Interviewer: The starting design is an antibody Fv against a bacterial DUF2513 domain-containing protein.

The target is: MQSNIEKFDFYSAKVLAILLDNFPIKKDIYILKDIIKDSDATKEDVKFVYETIIALRDFDFISFNEEVKTLGFECFFGVRLTLKSLEILKSIPKTLQNNKTLGDKLRDSIKLADEEAIKQSISLAFSLANKFF

The design is: VH: QVQLVQSGAEVKKPGSSVKVSCKASGGSLDRVIVSWVRQAPGQGLEYLGEVNMIAGIINYNKKFKGRVTITADKSTSTAYMELSSLRSEDTAVYYCARRKYGTGPEDHKNEYWGQGTMVTVSS VL: DVVMTQSPLSLPVTLGQPASISCRSSQSLVDDDGINNLNWFQQRPGQSPRRLIYKASNRSSGVPDRFSGSGSGTDFTLKISRVEAEDVGVYYCMQTEHLPLTFGQGTKLEIK

In silico complex, binder last:
Amino acid sequence: MQSNIEKFDFYSAKVLAILLDNFPIKKDIYILKDIIKDSDATKEDVKFVYETIIALRDFDFISFNEEVKTLGFECFFGVRLTLKSLEILKSIPKTLQNNKTLGDKLRDSIKLADEEAIKQSISLAFSLANKFF
Amino acid sequence: QVQLVQSGAEVKKPGSSVKVSCKASGGSLDRVIVSWVRQAPGQGLEYLGEVNMIAGIINYNKKFKGRVTITADKSTSTAYMELSSLRSEDTAVYYCARRKYGTGPEDHKNEYWGQGTMVTVSS
Amino acid sequence: DVVMTQSPLSLPVTLGQPASISCRSSQSLVDDDGINNLNWFQQRPGQSPRRLIYKASNRSSGVPDRFSGSGSGTDFTLKISRVEAEDVGVYYCMQTEHLPLTFGQGTKLEIK
């Protein structure tokens, strides 16, 4: 089973990738439809994702207009990347010579279900964010 | 001014299917959930499931999983409930109900019910 | 599934007298924000259900103030301060904290 930090990294990566694809258009994010995509998800699974999105707002990675806790329809309205997170995701990591952005690597790692690449990409994103504080 | 109008009564044979419609008029579909509830003659209320009209997210009562299909058509403001493999114990009045979620004006606290659709399953 | 148990199931009342209906849930209905997710419905003979109370104690629009809801956790009560002839019908509690949504068995209110 994944640790809480591994789960947090995974869901953070999914949220940021979705918003990057939709930027600059705000996106309404439904936890069960857009993030978990599993009809058998537990209330605890939904709560974990809910709190992950709140934490991303608190870390200044995203903004949203409204949060909704309605059972079975938990969602966030008007979600968008902050300038800080956009700049981080548009950056090109020095460790690769192919000039892919961090956002491209994040999306690729999610698409391939590469847990180590997800951890590396999101850890770098959080490290770069720390420097902007 | 929100009104829910359901399709008319149906008489069905065992083993067949029924599809009941629920048209919501007089309002925005924003944040609207349509629920389906049935009531057998002389019995209480039983939840079948519900749909978020915009997002298309559906919650089913797993008691009916495999027999109930709930759908929504945003362009016509209409929700549908289909029950398959009908049995005599499925004879009931089928209701739709509309509610809204989230924070907002007082009208988000209102809940509206359709008139009910009698489905009779007999040979 | 959360079981909702109402009592009494039959409630004969003299006009003008108070009535009280109990609803107990097999699990807590309190969410993370401290809200009790319990509704009360009235179904008059031959009519569709009508929501009276939401979130344990809030009256829906157009519901007379003689109806009140109270309780928390697993124990809830609907009170009618003075029963009127139009109050005849079946009353249901329903929980909205756990999927699937579940109703109590109903309480049939009759005038003596």

How does it sit?

Designer: Every structure and binding effect here is predicted rather than measured. Numbering runs sequentially along each chain, with binder residues marked VH or VL.

VH Ile33, Glu50, Asn52 and Ile57 gather around Phe73 in a target loop. VH Tyr101 lies against target Val68, Thr70 and Phe77, and VL Leu99 meets target Leu71. Salt bridges join VH Arg31 to target Glu66, and VL Asp32, Asp33 and Glu97 to target Lys47, Lys69 and Lys43, respectively.

Interviewer: Is binding enhanced by VH Ser28Thr with VH Thr103Ser?

Designer: Yes, enhanced in the prediction, so this becomes the working design. In CDR-H3, VH Ser103 keeps threonine's hydrogen bond to target Glu66, on a strand, and adds packing and a backbone hydrogen bond. Dropping the methyl may allow a closer approach. VH position 28, in CDR-H1, makes no lasting contact either way, but its contribution cannot be separated.

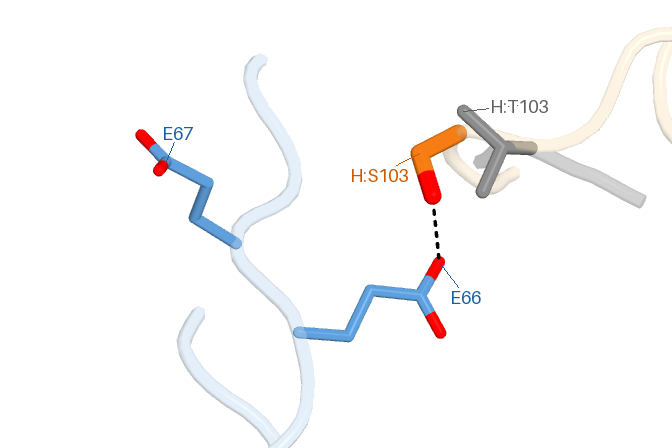
VH Thr103Ser near target Glu66 and Glu67, with the old side chain gray, the new orange and target residues blue. Each close-up shows one of several predicted models, with close polar atoms joined by dashes; the description keeps to bonds found in a majority of the models.

Interviewer: Would VL Asp32Ser with VL Leu99Tyr make binding worse or better?

Designer: Far worse, by prediction, with no reliable pose. Serine cannot keep the CDR-L1 salt bridge to target Lys47, and tyrosine in CDR-L3 may be too bulky against target Leu71. Either could be responsible.

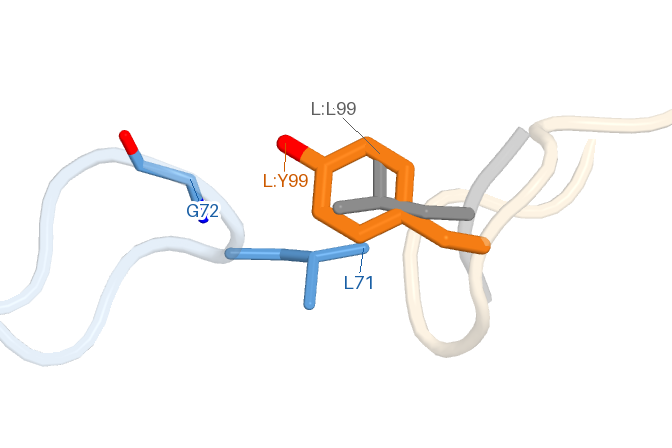
VL Leu99Tyr with target Leu71 and Gly72.

Interviewer: Would VH Ala55Tyr with VL Glu97Val be worth keeping?

Designer: No, predicted binding declines sharply, and the binder's placement is uncertain. VH Ala55, in CDR-H2, rests on target Tyr30 and makes a backbone hydrogen bond to target Lys33, perhaps leaving little room for a ring. Valine also removes the CDR-L3 charge that pairs with target Lys43.

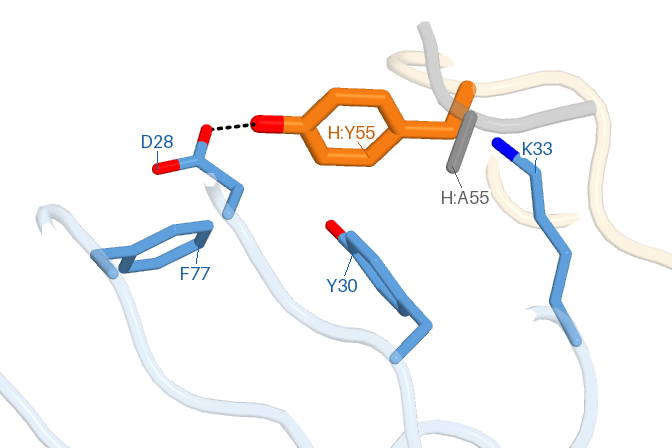
VH Ala55Tyr with target Asp28, Tyr30, Lys33 and Phe77.

Interviewer: Is the variant with VH Arg31Asn, VH Ile33Met and VL Asp32Glu a poorer binder than the working design?

Designer: Yes, it is modelled as much poorer, without a dependable pose. In CDR-H1, asparagine cannot replace arginine's salt bridge to target Glu66, and methionine may fit target Phe73 less well. Glutamate keeps the charge facing target Lys47 but lengthens its reach. The individual costs are unknown.

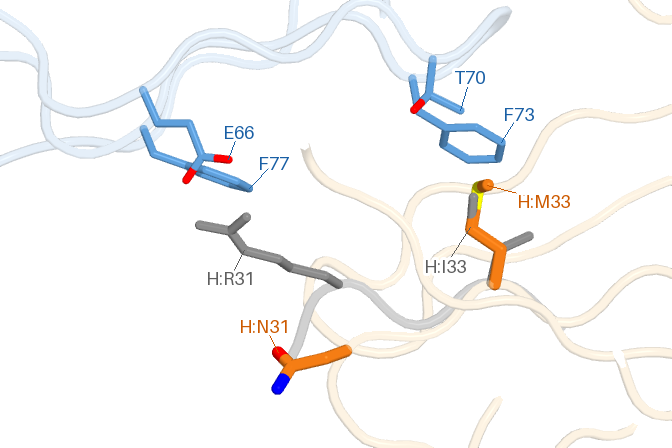
VH Ile33Met and Arg31Asn with target Glu66, Thr70, Phe73 and Phe77.

Interviewer: Would VH Asn52Leu with VH Asn59Lys count as affinity-maturing?

Designer: Yes, predicted affinity matures, and both CDR-H2 changes are carried forward. Leucine packs against target Tyr30 as well as Phe73, plausibly suiting these rings better than a polar amide. VH Asn59 only grazed the target loop, whereas lysine hydrogen-bonds to its Leu71 backbone and rests against its Gly72 and Phe73.

VH Tyr101 also moves its hydrogen bond from target Tyr30 to the Phe73 backbone, while VH Ser103 loses its added contacts. Neither change can take sole credit.

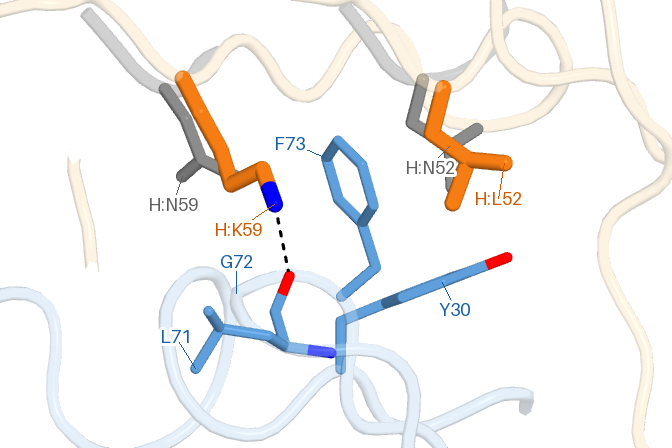
VH Asn59Lys and Asn52Leu with target Tyr30, Leu71, Gly72 and Phe73.

Interviewer: Is binding enhanced by VL Val30Glu with VL His98Asp?

Designer: No, predicted binding is essentially unaltered, so the working design stays. VL position 30, in CDR-L1, has no stable contact before or after. In CDR-L3, aspartate loses histidine's hydrogen bond to target Lys43. VH Ala55 and Lys59 lose hydrogen bonds too, but VH Ser103 regains its closer hold on target Glu66, possibly compensating.

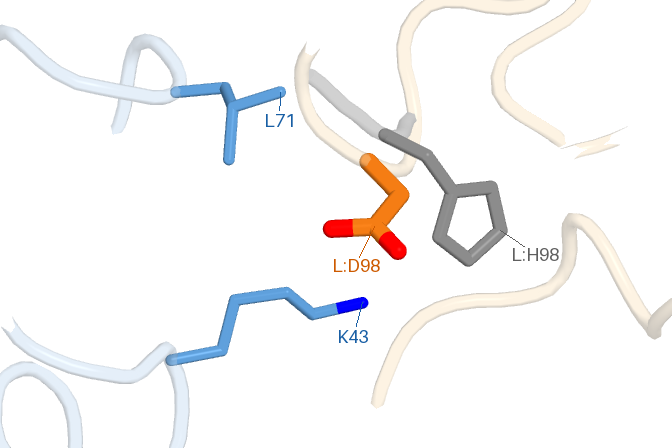
VL His98Asp with target Lys43 and Leu71.

Interviewer: Hypothetically, would VH Arg31Leu with VH Ile33Trp make binding worse or better?

Designer: Much worse, as computed, and no convincing pose emerges. Leucine gives up the salt bridge to target Glu66, while tryptophan may crowd the spot where isoleucine meets target Phe73.

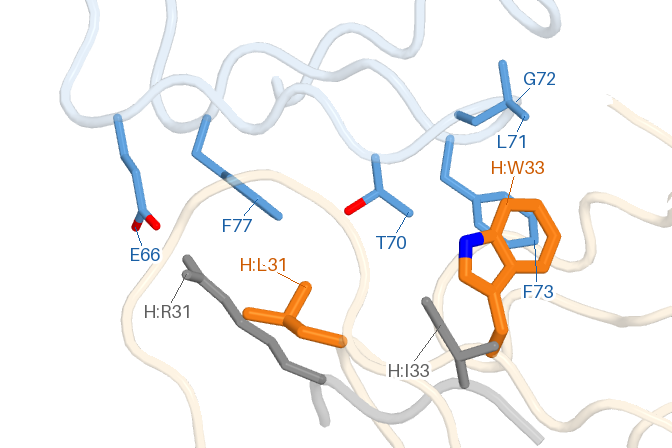
VH Arg31Leu and Ile33Trp, laid onto the earlier design's pose, with target Glu66, Phe73 and Phe77.

Interviewer: If VH Ile33Phe, VH Arg99Gln and VL His98Leu were adopted, would they be worth keeping?

Designer: No, predicted binding declines. Phenylalanine keeps contact with target Phe73 and reaches Thr70. However, glutamine in CDR-H3 loses arginine's faint touch on target Thr70, and leucine drops the hydrogen bond to target Lys43. That bond also vanished with VL His98Asp without an evident net cost, so it may not explain this decline.

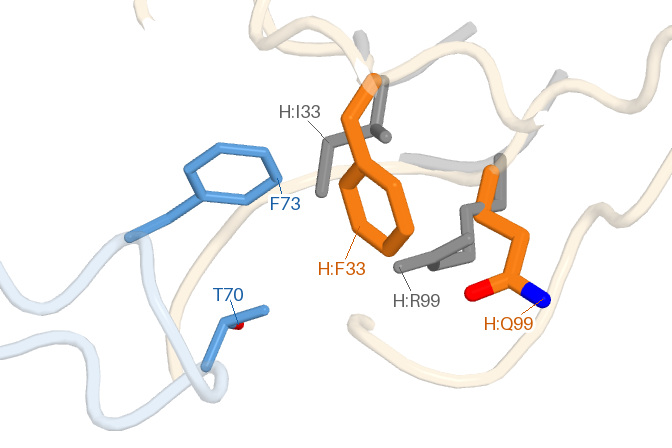
VH Ile33Phe and Arg99Gln with target Thr70 and Phe73.

Interviewer: Does combining VH Ile33Val, Ala55Asn and Lys59Tyr give a poorer binder?

Designer: Yes, far poorer in the model. Valine still meets target Phe73, and asparagine trades alanine's contacts for a hydrogen bond to target Tyr30. Tyrosine leaves the loop that lysine held, merely brushing target Ser39, and VH Tyr101 loses target Phe73. That looser hold probably outweighs gains such as a salt bridge from VH Lys65 to target Asp40.

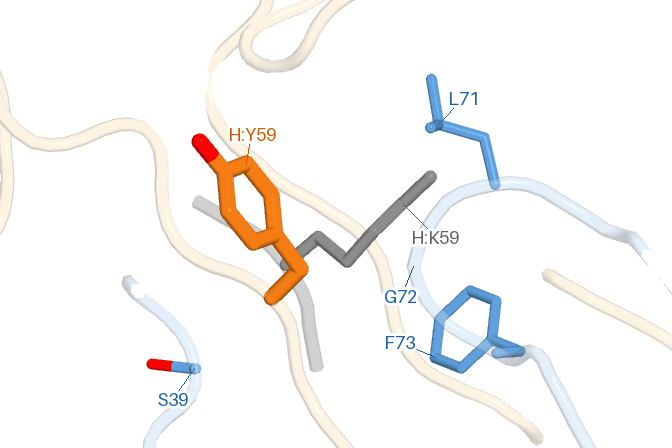
VH Lys59Tyr with target Ser39, Leu71, Gly72 and Phe73.

Interviewer: Would VH Ile33Leu, Ile57Trp and Tyr101Trp together mature affinity?

Designer: No, they erode predicted affinity. Leucine retains target Phe73. VH Trp57, in CDR-H2, leaves target Tyr30 and reaches Leu32, Ser39 and the Gly72 backbone, while VH Trp101 adds target Cys75. Yet the hydrogen bonds from VH Ala55 to target Lys33 and VH Lys59 to target Leu71 disappear, suggesting that the larger rings displace their neighbours.

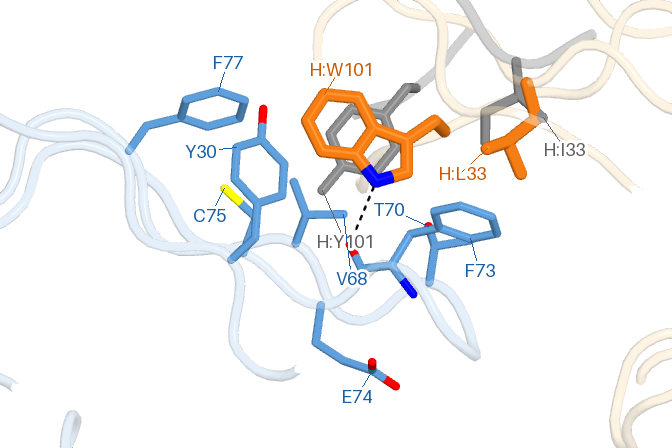
VH Tyr101Trp and Ile33Leu with target Tyr30, Val68, Thr70, Phe73, Cys75 and Phe77.

Interviewer: Is binding enhanced by VH Glu50Ile with VH Ser103His?

Designer: No, predicted binding is greatly diminished. Isoleucine in CDR-H2 contacts target Phe73 as glutamate did, and histidine keeps a hydrogen bond to target Glu66 while adding packing. Elsewhere, packing shifts and VH Ala55 and Lys59 lose their hydrogen bonds. These contacts do not readily explain so large a drop.

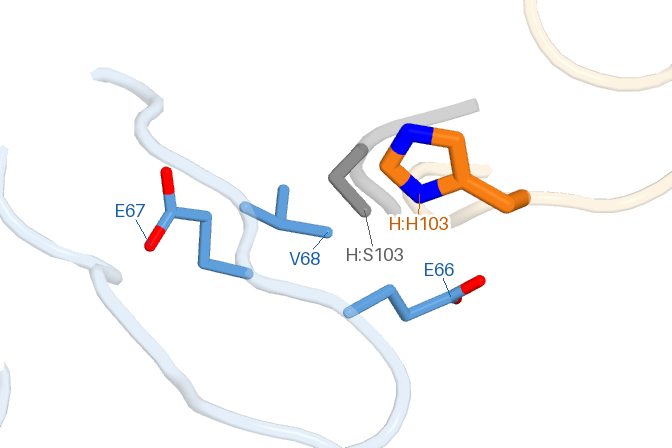
VH Ser103His with target Glu66, Glu67 and Val68, the old binder laid onto the new pose.

Interviewer: Would VH Leu29Val, Lys59Asn and Asp107Tyr make binding worse or better?

Designer: Better, by prediction, and all three enter the working design. In CDR-H3, VH Asp107 sat near the likewise negative target Glu66. Tyrosine makes no lasting contact but plausibly relieves that repulsion, and VH Ser103 regains its closer hold there. The restored VH Asn59 now bonds to the target Leu71 backbone and packs against Phe73, much as lysine did. VH position 29, in CDR-H1, stays off the interface. No change is isolated here.

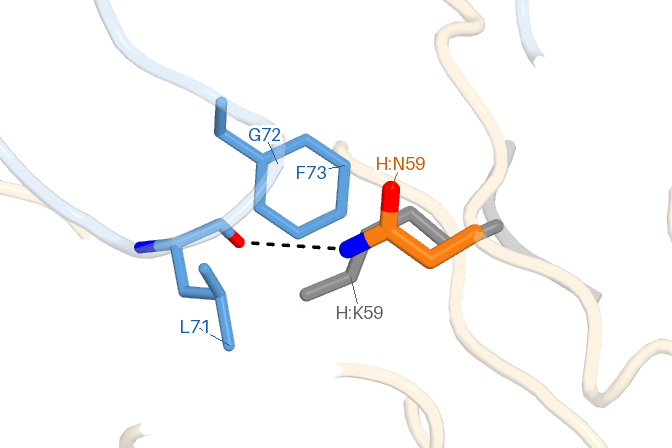
VH Lys59Asn with target Leu71, Gly72 and Phe73.

Interviewer: Would VH Ile57Leu with VH Gly102Ala be worth adopting?

Designer: No, modelled binding declines. Leucine keeps isoleucine's partners, target Tyr30, Lys33 and Phe73, and alanine in CDR-H3, like glycine, only skims the target. VH Ala55 loses its backbone hydrogen bond and VL Asp33 its packing against target Lys69, perhaps reflecting a subtly altered fit.

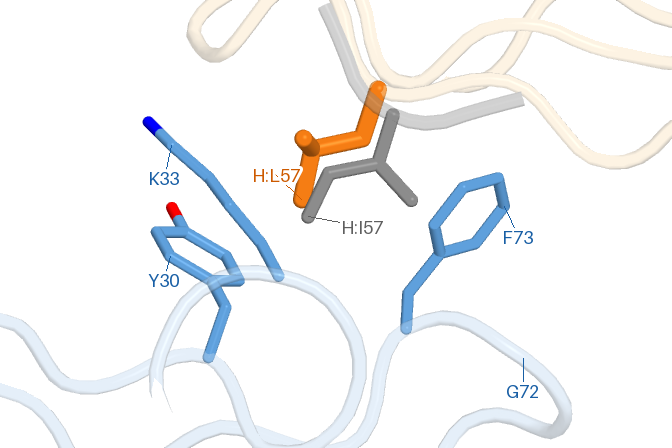
VH Ile57Leu with target Tyr30, Lys33, Gly72 and Phe73.

Interviewer: Is the variant with VH Leu52Met and VH Asn59Tyr a poorer binder?

Designer: Yes, it is predicted to be far poorer. Methionine preserves leucine's contacts with target Tyr30 and Phe73, but tyrosine loses asparagine's hold on the loop, and VH Tyr101 again parts from target Phe73. Both variants with VH Tyr59 share this pattern, which implicates it without proving it responsible.

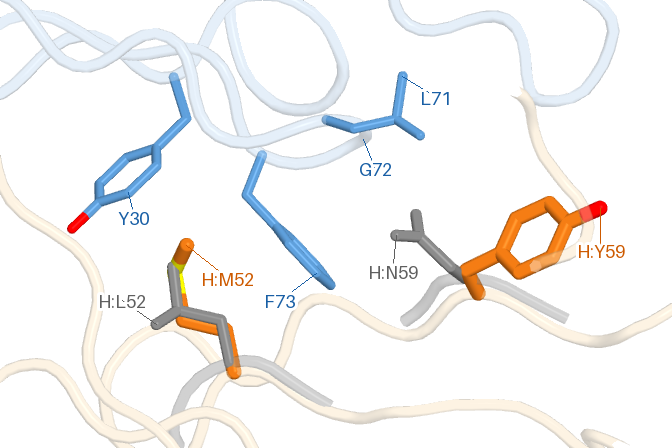
VH Leu52Met and Asn59Tyr with target Tyr30, Leu71, Gly72 and Phe73.

Interviewer: Which design comes out best overall?

Designer: The one carrying VH Ser28Thr, Leu29Val, Asn52Leu, Thr103Ser and Asp107Tyr, with VL unchanged. It has a confidently modelled interface and is predicted to bind far better than the start.

Its sequence is: VH: QVQLVQSGAEVKKPGSSVKVSCKASGGTVDRVIVSWVRQAPGQGLEYLGEVLMIAGIINYNKKFKGRVTITADKSTSTAYMELSSLRSEDTAVYYCARRKYGSGPEYHKNEYWGQGTMVTVSS VL: DVVMTQSPLSLPVTLGQPASISCRSSQSLVDDDGINNLNWFQQRPGQSPRRLIYKASNRSSGVPDRFSGSGSGTDFTLKISRVEAEDVGVYYCMQTEHLPLTFGQGTKLEIK

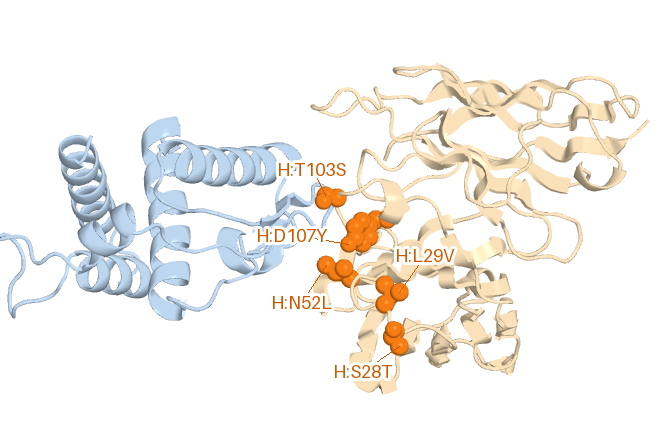
The final complex, target pale blue and binder pale orange, with side chains that differ from the start as orange spheres.

Interviewer: What does this target want from a binder?

Designer: The predictions favor medium-sized aliphatic side chains around target Phe73, namely VH Ile33, Leu52 and Ile57, with VH Glu50 retained and aromatic VH Tyr101 alongside. Small VH Ala55 suits target Tyr30, and VL Leu99 suits target Leu71. At VH position 59, they favor asparagine or lysine donating a hydrogen bond to the loop backbone.

Around target Glu66, they favor positive VH Arg31, small polar VH Ser103 and no negative charge at VH position 107. Acidic VL Asp32, Asp33 and Glu97 match the target's lysines.

They argue against removing those salt bridges or putting large rings at VH positions 33, 55, 57 and 59 or VL position 99. Because the changes come in groups, each single-position preference remains an inference.